Researcher: The target is a cyclophilin-like domain-containing protein from Bacteroidota: MKIRIQQNKVRYRLSKSDVAQLAAEGYLEEKTTFPQGQLTYALQSLPDTDSLSASFENQQITIYIPESFAKTWPDNNVVGTDFHMPLNAGDSLYILVEKDFKCLDNDAEDQSDNYENPNQTC

The starting nanobody, numbered sequentially along its chain, is: DVQLVESGGGVVQPGGSLRLSCVASGYTKTLALMGWYRQAPGKEREKVAHIVGNSFANYADSAKGRFTISRDESKNTVYLQMNSLRPEDTAAYYCRAVPLYRTDSYWGQGTLVTVSS

Co-folded model of the target and the binder:
């Protein structure tokens, strides 16, 4: 699972295995270790929810995703889901969770577990 | 295991108010979701409100404008402030929690709310 943070936007990209794990187990995480500590970013499905949300606690970014979306996602062609999560003072956090597609112009990483890209480039 | 204990139910007249409390114990990590459900006699259990993390609240249409969910700084206690109560709010009210890292839901024993003259 990959994370991109830019300004007030957080994006997760999931491989085939990540999407399958989310549907089957409802949780996945990635850890990055620094000399001073560890950053975790996680994705968890929740029942009876209809939008994405996020928290940041204890050096962990967690995105919460509707279980109804997560359970059917391995077997459908939906690219992803997004939400503008309200913050204080009229600000929002943009959250995007999507499938990770193969890119012909990316030779730097193993893409064997990525989804086939109908456009072939990103 | 997460253990949930509800309190604050009782008998109240129409237009009255009650505050429900639910204390979670037996879990040392974050609870991802806490919420309130209710079941009237002969009806299915329905969502009233939930809070994701510490601050993202959602309400059923029947609760909007009358009920307020909140979670204290400990993150292990959730409240439901119920105002302008109606006879149709009569039900057993159940606390729900979903731990971080797990898909399982934990439920309390319920607390009875009766709204009648």

Modeller: All structures and binding effects here, however plausible, are computed rather than measured.

Researcher: The first trial changes the binder's N to P at position 54, F to Y at position 56 and R to K at position 102. Is that an improvement?

Modeller: Yes, a predicted improvement, and it becomes the incumbent. In CDR2, P54 trades a hydrogen bond to target E57 for packing against S55 and E57. Y56 keeps target S53 and M85 while exchanging F83 for P86. In CDR3, K102 preserves the backbone hydrogen bond to target Q44. No single substitution can take the credit.

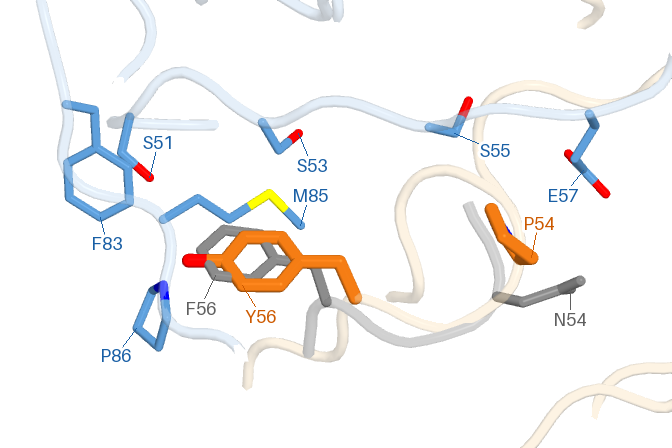
F to Y at position 56 and N to P at position 54, old side chains gray and new orange, with target S53, E57 and M85 in blue. Throughout, dashed lines are the polar contacts of just the one model drawn; some don't hold up in repeat predictions, and the text doesn't count them.

Researcher: How would Y to L at position 56, P to Y at position 99 and K to Q at position 102 change the interaction?

Modeller: They are predicted to weaken it. L56 keeps only target S53, and Y99 in CDR3 loses proline's backbone bond to target Q44, though Q102 retains its own. Either loss might contribute.

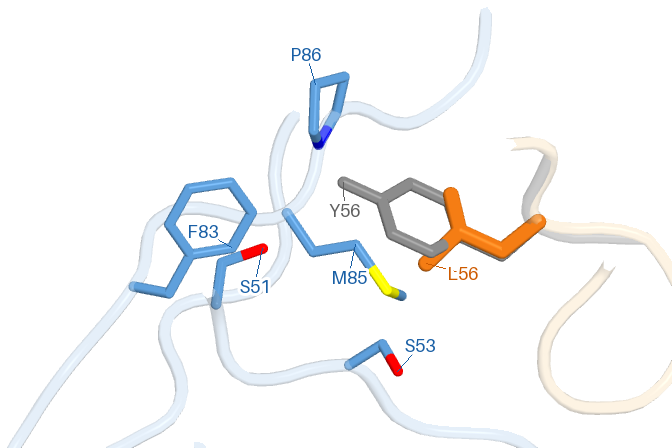
Y to L at position 56, near target S53, M85 and P86.

Researcher: True or false: P to Q at position 99 with T to E at position 103 would cost some binding.

Modeller: True, the predictions show a loss. Q99 gives up the backbone bond to target Q44. E103 adds contact with target E25 and a salt bridge to K71, but approaches the target's like-charged E67, which may repel it.

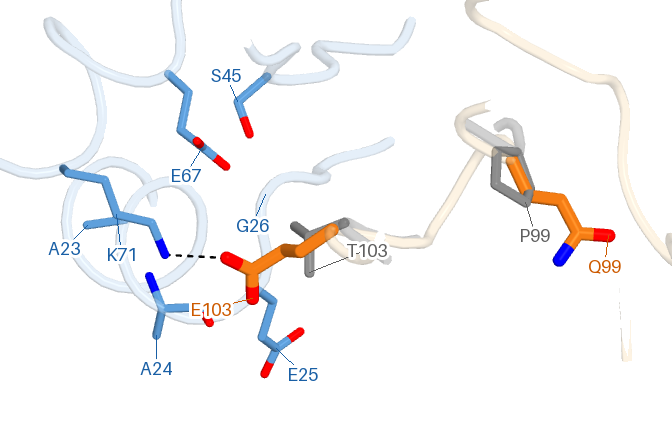
T to E at position 103 and P to Q at position 99, with target E25, E67 and K71.

Researcher: Is P to Q at position 99 bad news on its own?

Modeller: Neither good nor bad for predicted binding, so the incumbent stays. The bond to target Q44 disappears again, suggesting it is dispensable and that binder E103 caused the previous setback.

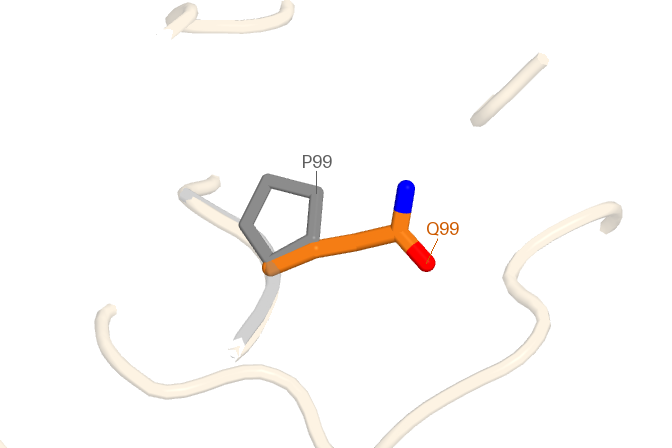
P to Q at position 99, with no target residue close enough to draw.

Researcher: Would one anticipate weaker binding from A to P at position 32 with K to G at position 102?

Modeller: Yes, much weaker binding is expected. P32 in CDR1 adds target Q44 to its Y64 contact, and G102 keeps its backbone bond. However, binder Y101 loses its bond to target Q44, and T103 leaves target G26. Proline's rigidity or glycine's flexibility may unsettle the loops.

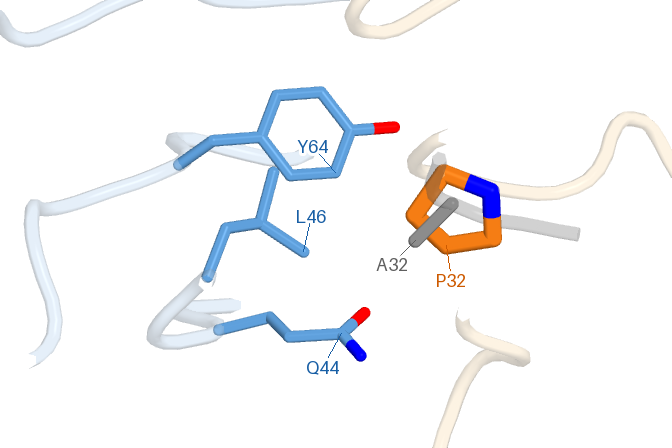
A to P at position 32, near target Q44, L46 and Y64.

Researcher: Is R to S at position 96 with L to I at position 100 an improvement?

Modeller: No, a predicted step backward. Binder R96 rests against target P47 and forms a salt bridge with D48, whereas the short serine makes no lasting contact. I100 only grazes target Y27, where leucine packs. The lost charge pair is a plausible cause, though not isolated.

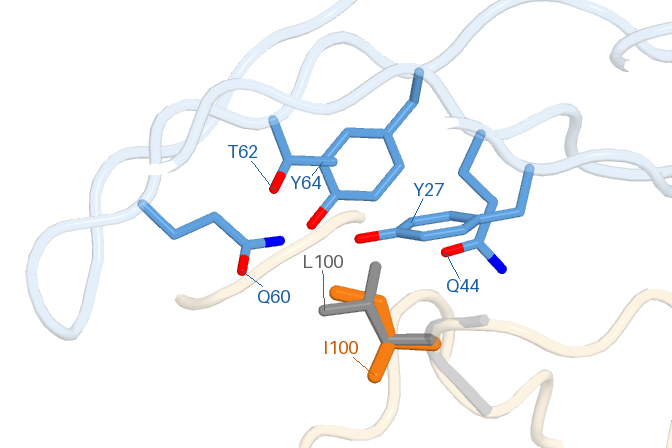
L to I at position 100, near target Y27, Q44 and T62.

Researcher: How would Y to G at position 101 and T to R at position 103 change the interaction?

Modeller: They are predicted to strengthen it, and both carry forward. G101 gives up packing against target Y27 but keeps the backbone bond to Q44. Position 103 moves from target G26 to E25 and hydrogen bonds to the backbone of A24. A positive charge may suit this acidic patch, although the two effects are not separated.

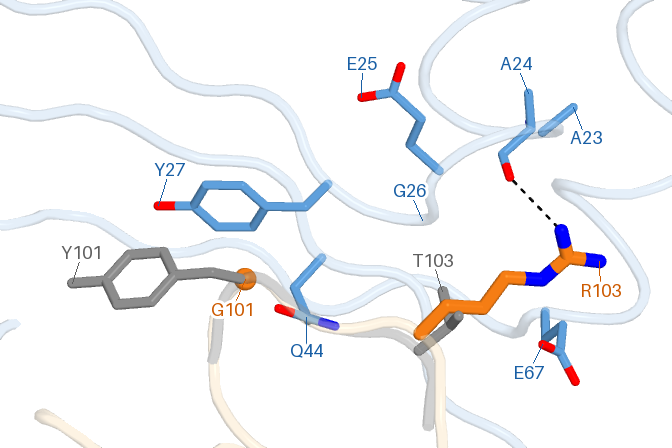
Y to G at position 101 and T to R at position 103, with target A24, E25, Y27 and Q44.

Researcher: True or false: Y to R at position 56 would cost binding.

Modeller: False; modelled binding is retained, and the incumbent stays. Arginine lies against target S53 and M85 as tyrosine does, perhaps using its long hydrocarbon stem.

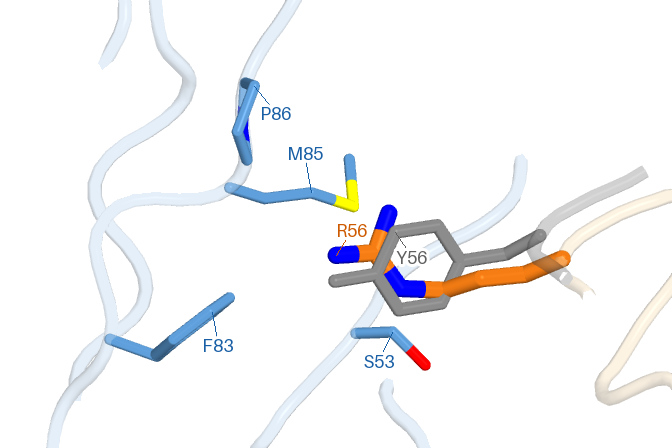
Y to R at position 56, near target S53 and M85.

Researcher: Is G to R at position 101 bad news?

Modeller: No, it is predicted to be neutral, so glycine stays. R101 keeps the backbone bond to target Q44, touches Y27 and forms a salt bridge with E29. Binder A32 and L100 lose their packing against target Q44, possibly offsetting those gains.

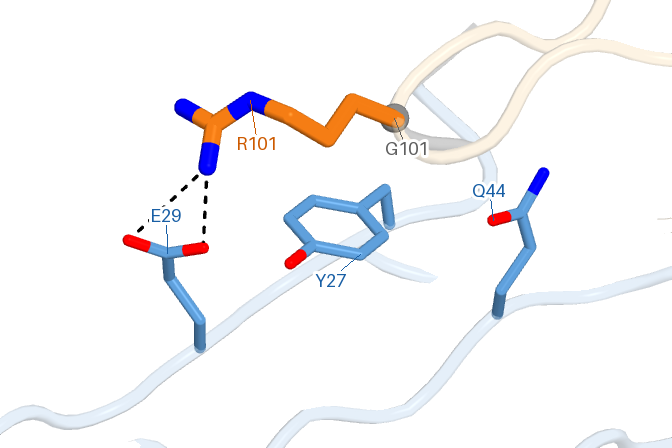
G to R at position 101, near target Y27, E29 and Q44.

Researcher: Would one anticipate weaker binding from V to I at position 52?

Modeller: No, comparable binding is expected, and valine stays. Both side chains sit against target L46 and Y64, so this hydrophobic patch seems to accept the extra carbon without rewarding it.

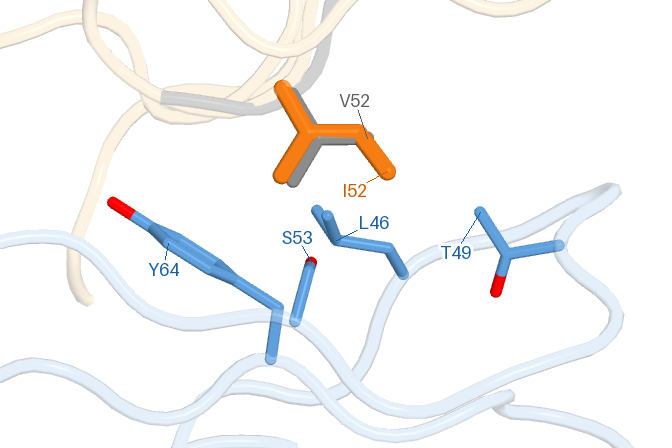
V to I at position 52, near target L46 and Y64.

Researcher: Is Y to N at position 56 an improvement on the incumbent?

Modeller: No, it is predicted to be on par and is not kept. Asparagine only brushes target S53 and M85, suggesting that tyrosine's packing there is not essential in this design.

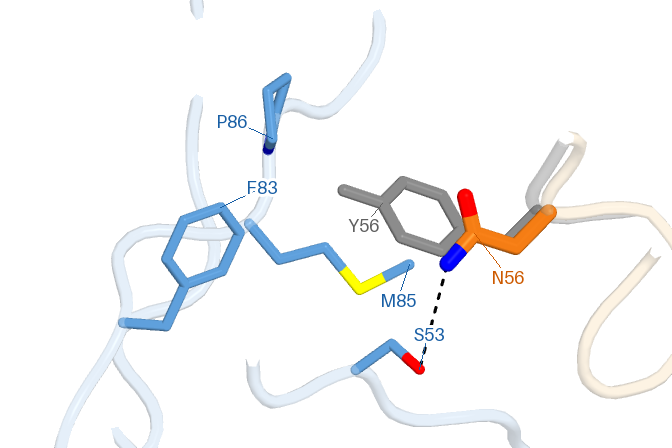
Y to N at position 56, near target S53 and M85.

Researcher: How would V to T at position 52 change the interaction?

Modeller: Probably very little, by the predictions, so valine remains. The similarly shaped threonine keeps target L46, loses Y64 and hydrogen bonds to target S53, apparently an even trade.

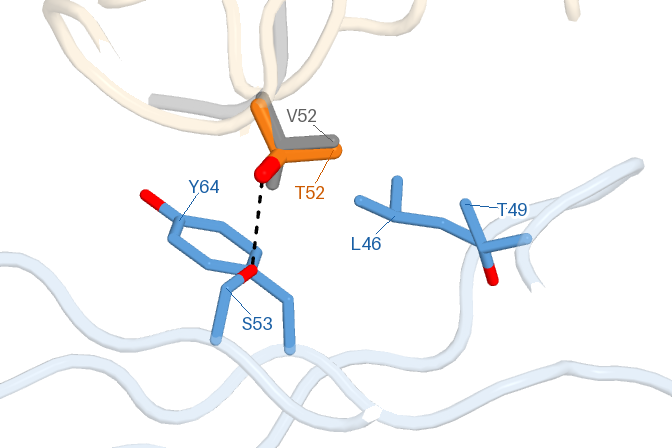
V to T at position 52, near target L46, S53 and Y64.

Researcher: True or false: G to S at position 53, Y to H at position 56 and L to D at position 100 would cost binding.

Modeller: True, computed binding falls. Binder S53 settles against target Y64, but H56 has no stable contact. D100 exchanges packing against target Y27 and Q44 for a hydrogen bond to Y64, which may not repay the cost of partly burying a charge.

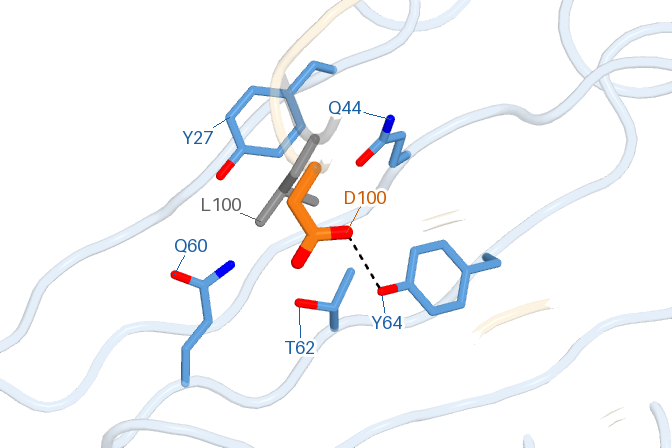
L to D at position 100, near target Y27, Q44 and Y64.

Researcher: Is combining V to T at position 52, L to Y at position 100 and R to T at position 103 bad news?

Modeller: Yes, bad news for predicted binding. Y100 leaves target Y27 and Q44 for S55, T62 and Y64. T103 touches target G26 instead of A24 and E25. Since T52 alone is neutral, suspicion falls on the two CDR3 substitutions.

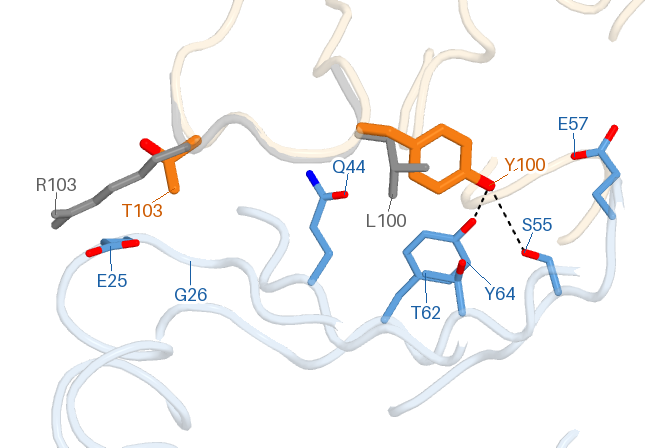
L to Y at position 100 and R to T at position 103, with target G26, S55, T62 and Y64.

Researcher: Would one anticipate weaker binding from N to E at position 58?

Modeller: No, better binding is expected, making this the incumbent. Where asparagine has no lasting contact, the longer glutamate reaches from CDR2 to target T49 and D50 and hydrogen bonds to the backbone of D50 and S51. Binder K47, in the framework, also gains a salt bridge to target D50. These gains apparently outweigh bringing two acidic side chains close together.

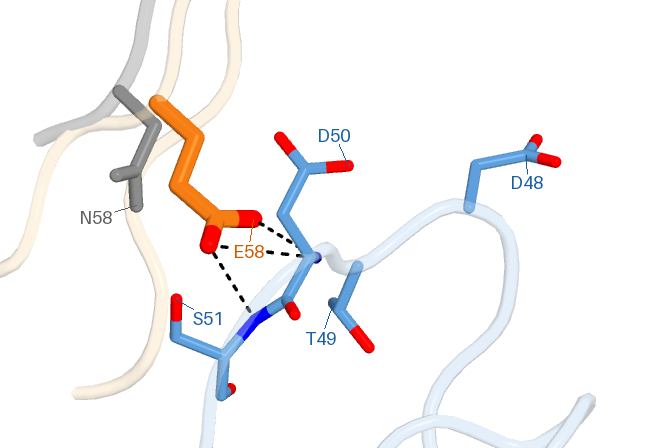
N to E at position 58, near target T49, D50 and S51.

Researcher: Is H to Y at position 50 with V to Y at position 98 an improvement?

Modeller: No, a large predicted step backward. Y50 still meets target T49, and Y98 still meets target L46 and P47. However, binder P54 loses target S55 and E57, and binder E58 loses target T49. One or both larger rings may push neighbours out of place.

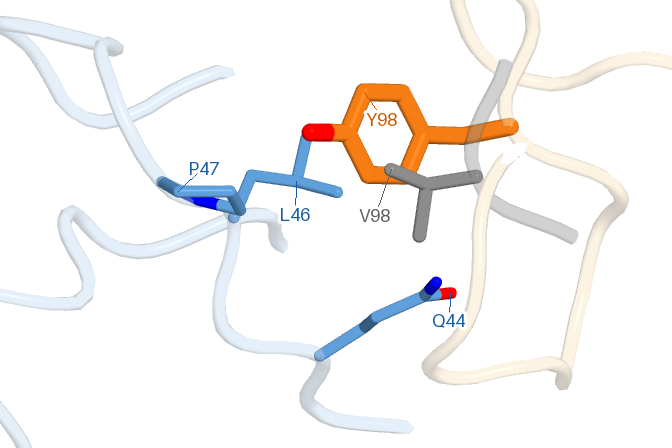
V to Y at position 98, near target L46 and P47.

Researcher: How would Y to H at position 56, R to F at position 103 and S to Y at position 105 change the interaction?

Modeller: They would weaken the modelled interaction. H56 loses target M85 but bonds to S51. F103 lies across target A24 to G26, and Y105 engages target P47 and E67. These contacts don't readily explain the decline, though removing the positive charge near target E25 may matter.

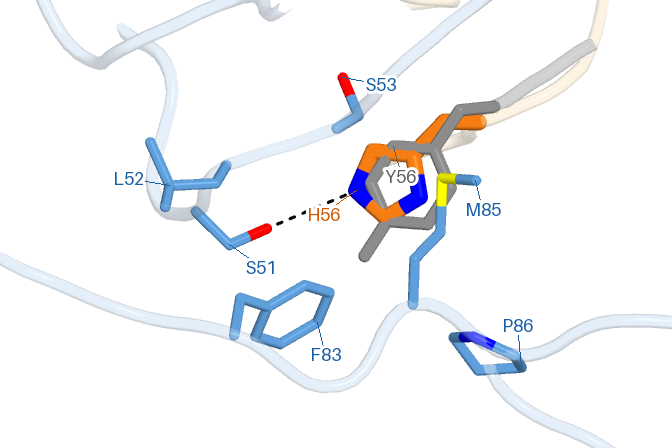
Y to H at position 56, near target S51, S53 and F83.

Researcher: True or false: V to I at position 52 with K to T at position 102 would cost binding.

Modeller: False; predicted binding holds, and the incumbent stays. I52 adds target T49 to L46 and Y64. T102 keeps the bond to target Q44, as suits a contact made through the backbone.

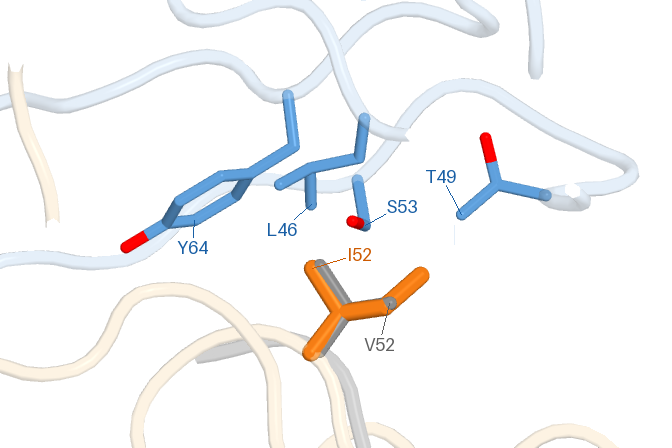
V to I at position 52, near target L46, T49 and Y64.

Researcher: Is Y to Q at position 56 with G to F at position 101 bad news?

Modeller: Yes, predicted binding drops sharply. Q56 loses target F83 and M85, F101 adds packing against target Y27 and Q60, and binder P54 leaves target E57. Earlier designs tolerate a polar residue at 56 or a large one at 101, so the size of the drop is unexplained.

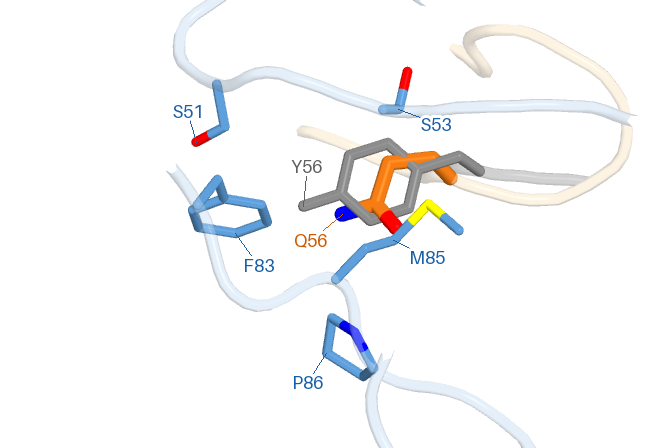
Y to Q at position 56, near target S53, F83 and M85.

Researcher: Which design is best overall?

Modeller: The one carrying P54, Y56, E58, G101, K102 and R103. It is predicted to bind far better than the start, with a confidently modelled interface: DVQLVESGGGVVQPGGSLRLSCVASGYTKTLALMGWYRQAPGKEREKVAHIVGPSYAEYADSAKGRFTISRDESKNTVYLQMNSLRPEDTAAYYCRAVPLGKRDSYWGQGTLVTVSS

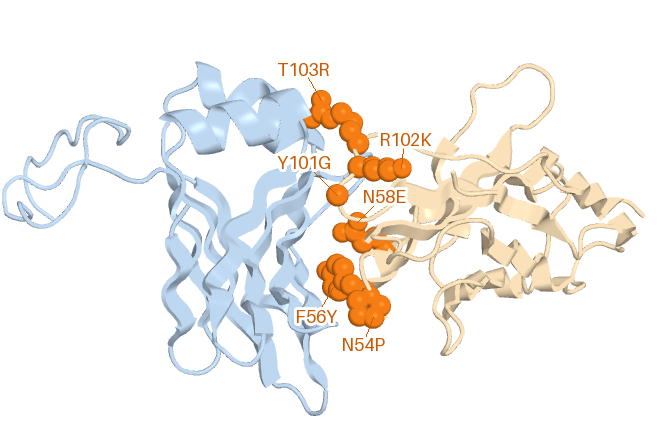
The final complex, target pale blue and binder pale orange, with side chains that differ from the start as orange spheres.

Researcher: What does this target want from a binder?

Modeller: The predictions favor polar partners for the target's D48 to S51 loop: binder Y37, K47, R96 and especially E58, the only gain traced to a single substitution. Around target L46, P47 and Y64, they favor modest hydrophobic side chains at binder positions 32, 33, 52 and 98, with isoleucine or threonine also accepted at 52.

CDR3 holds target Q44 largely through its backbone, leaving some side-chain freedom at 99, 101 and 102. Leucine at 100, arginine at 103 and proline at 54 appear preferred, though only from combined substitutions. Tyrosine suits 56, but arginine and asparagine match it when tried alone.

The predictions argue against glutamate at 103. With less certainty about individual blame, they also discourage removing R96, placing tyrosines at 50 and 98, pairing P32 with G102, and pairing Q56 with F101.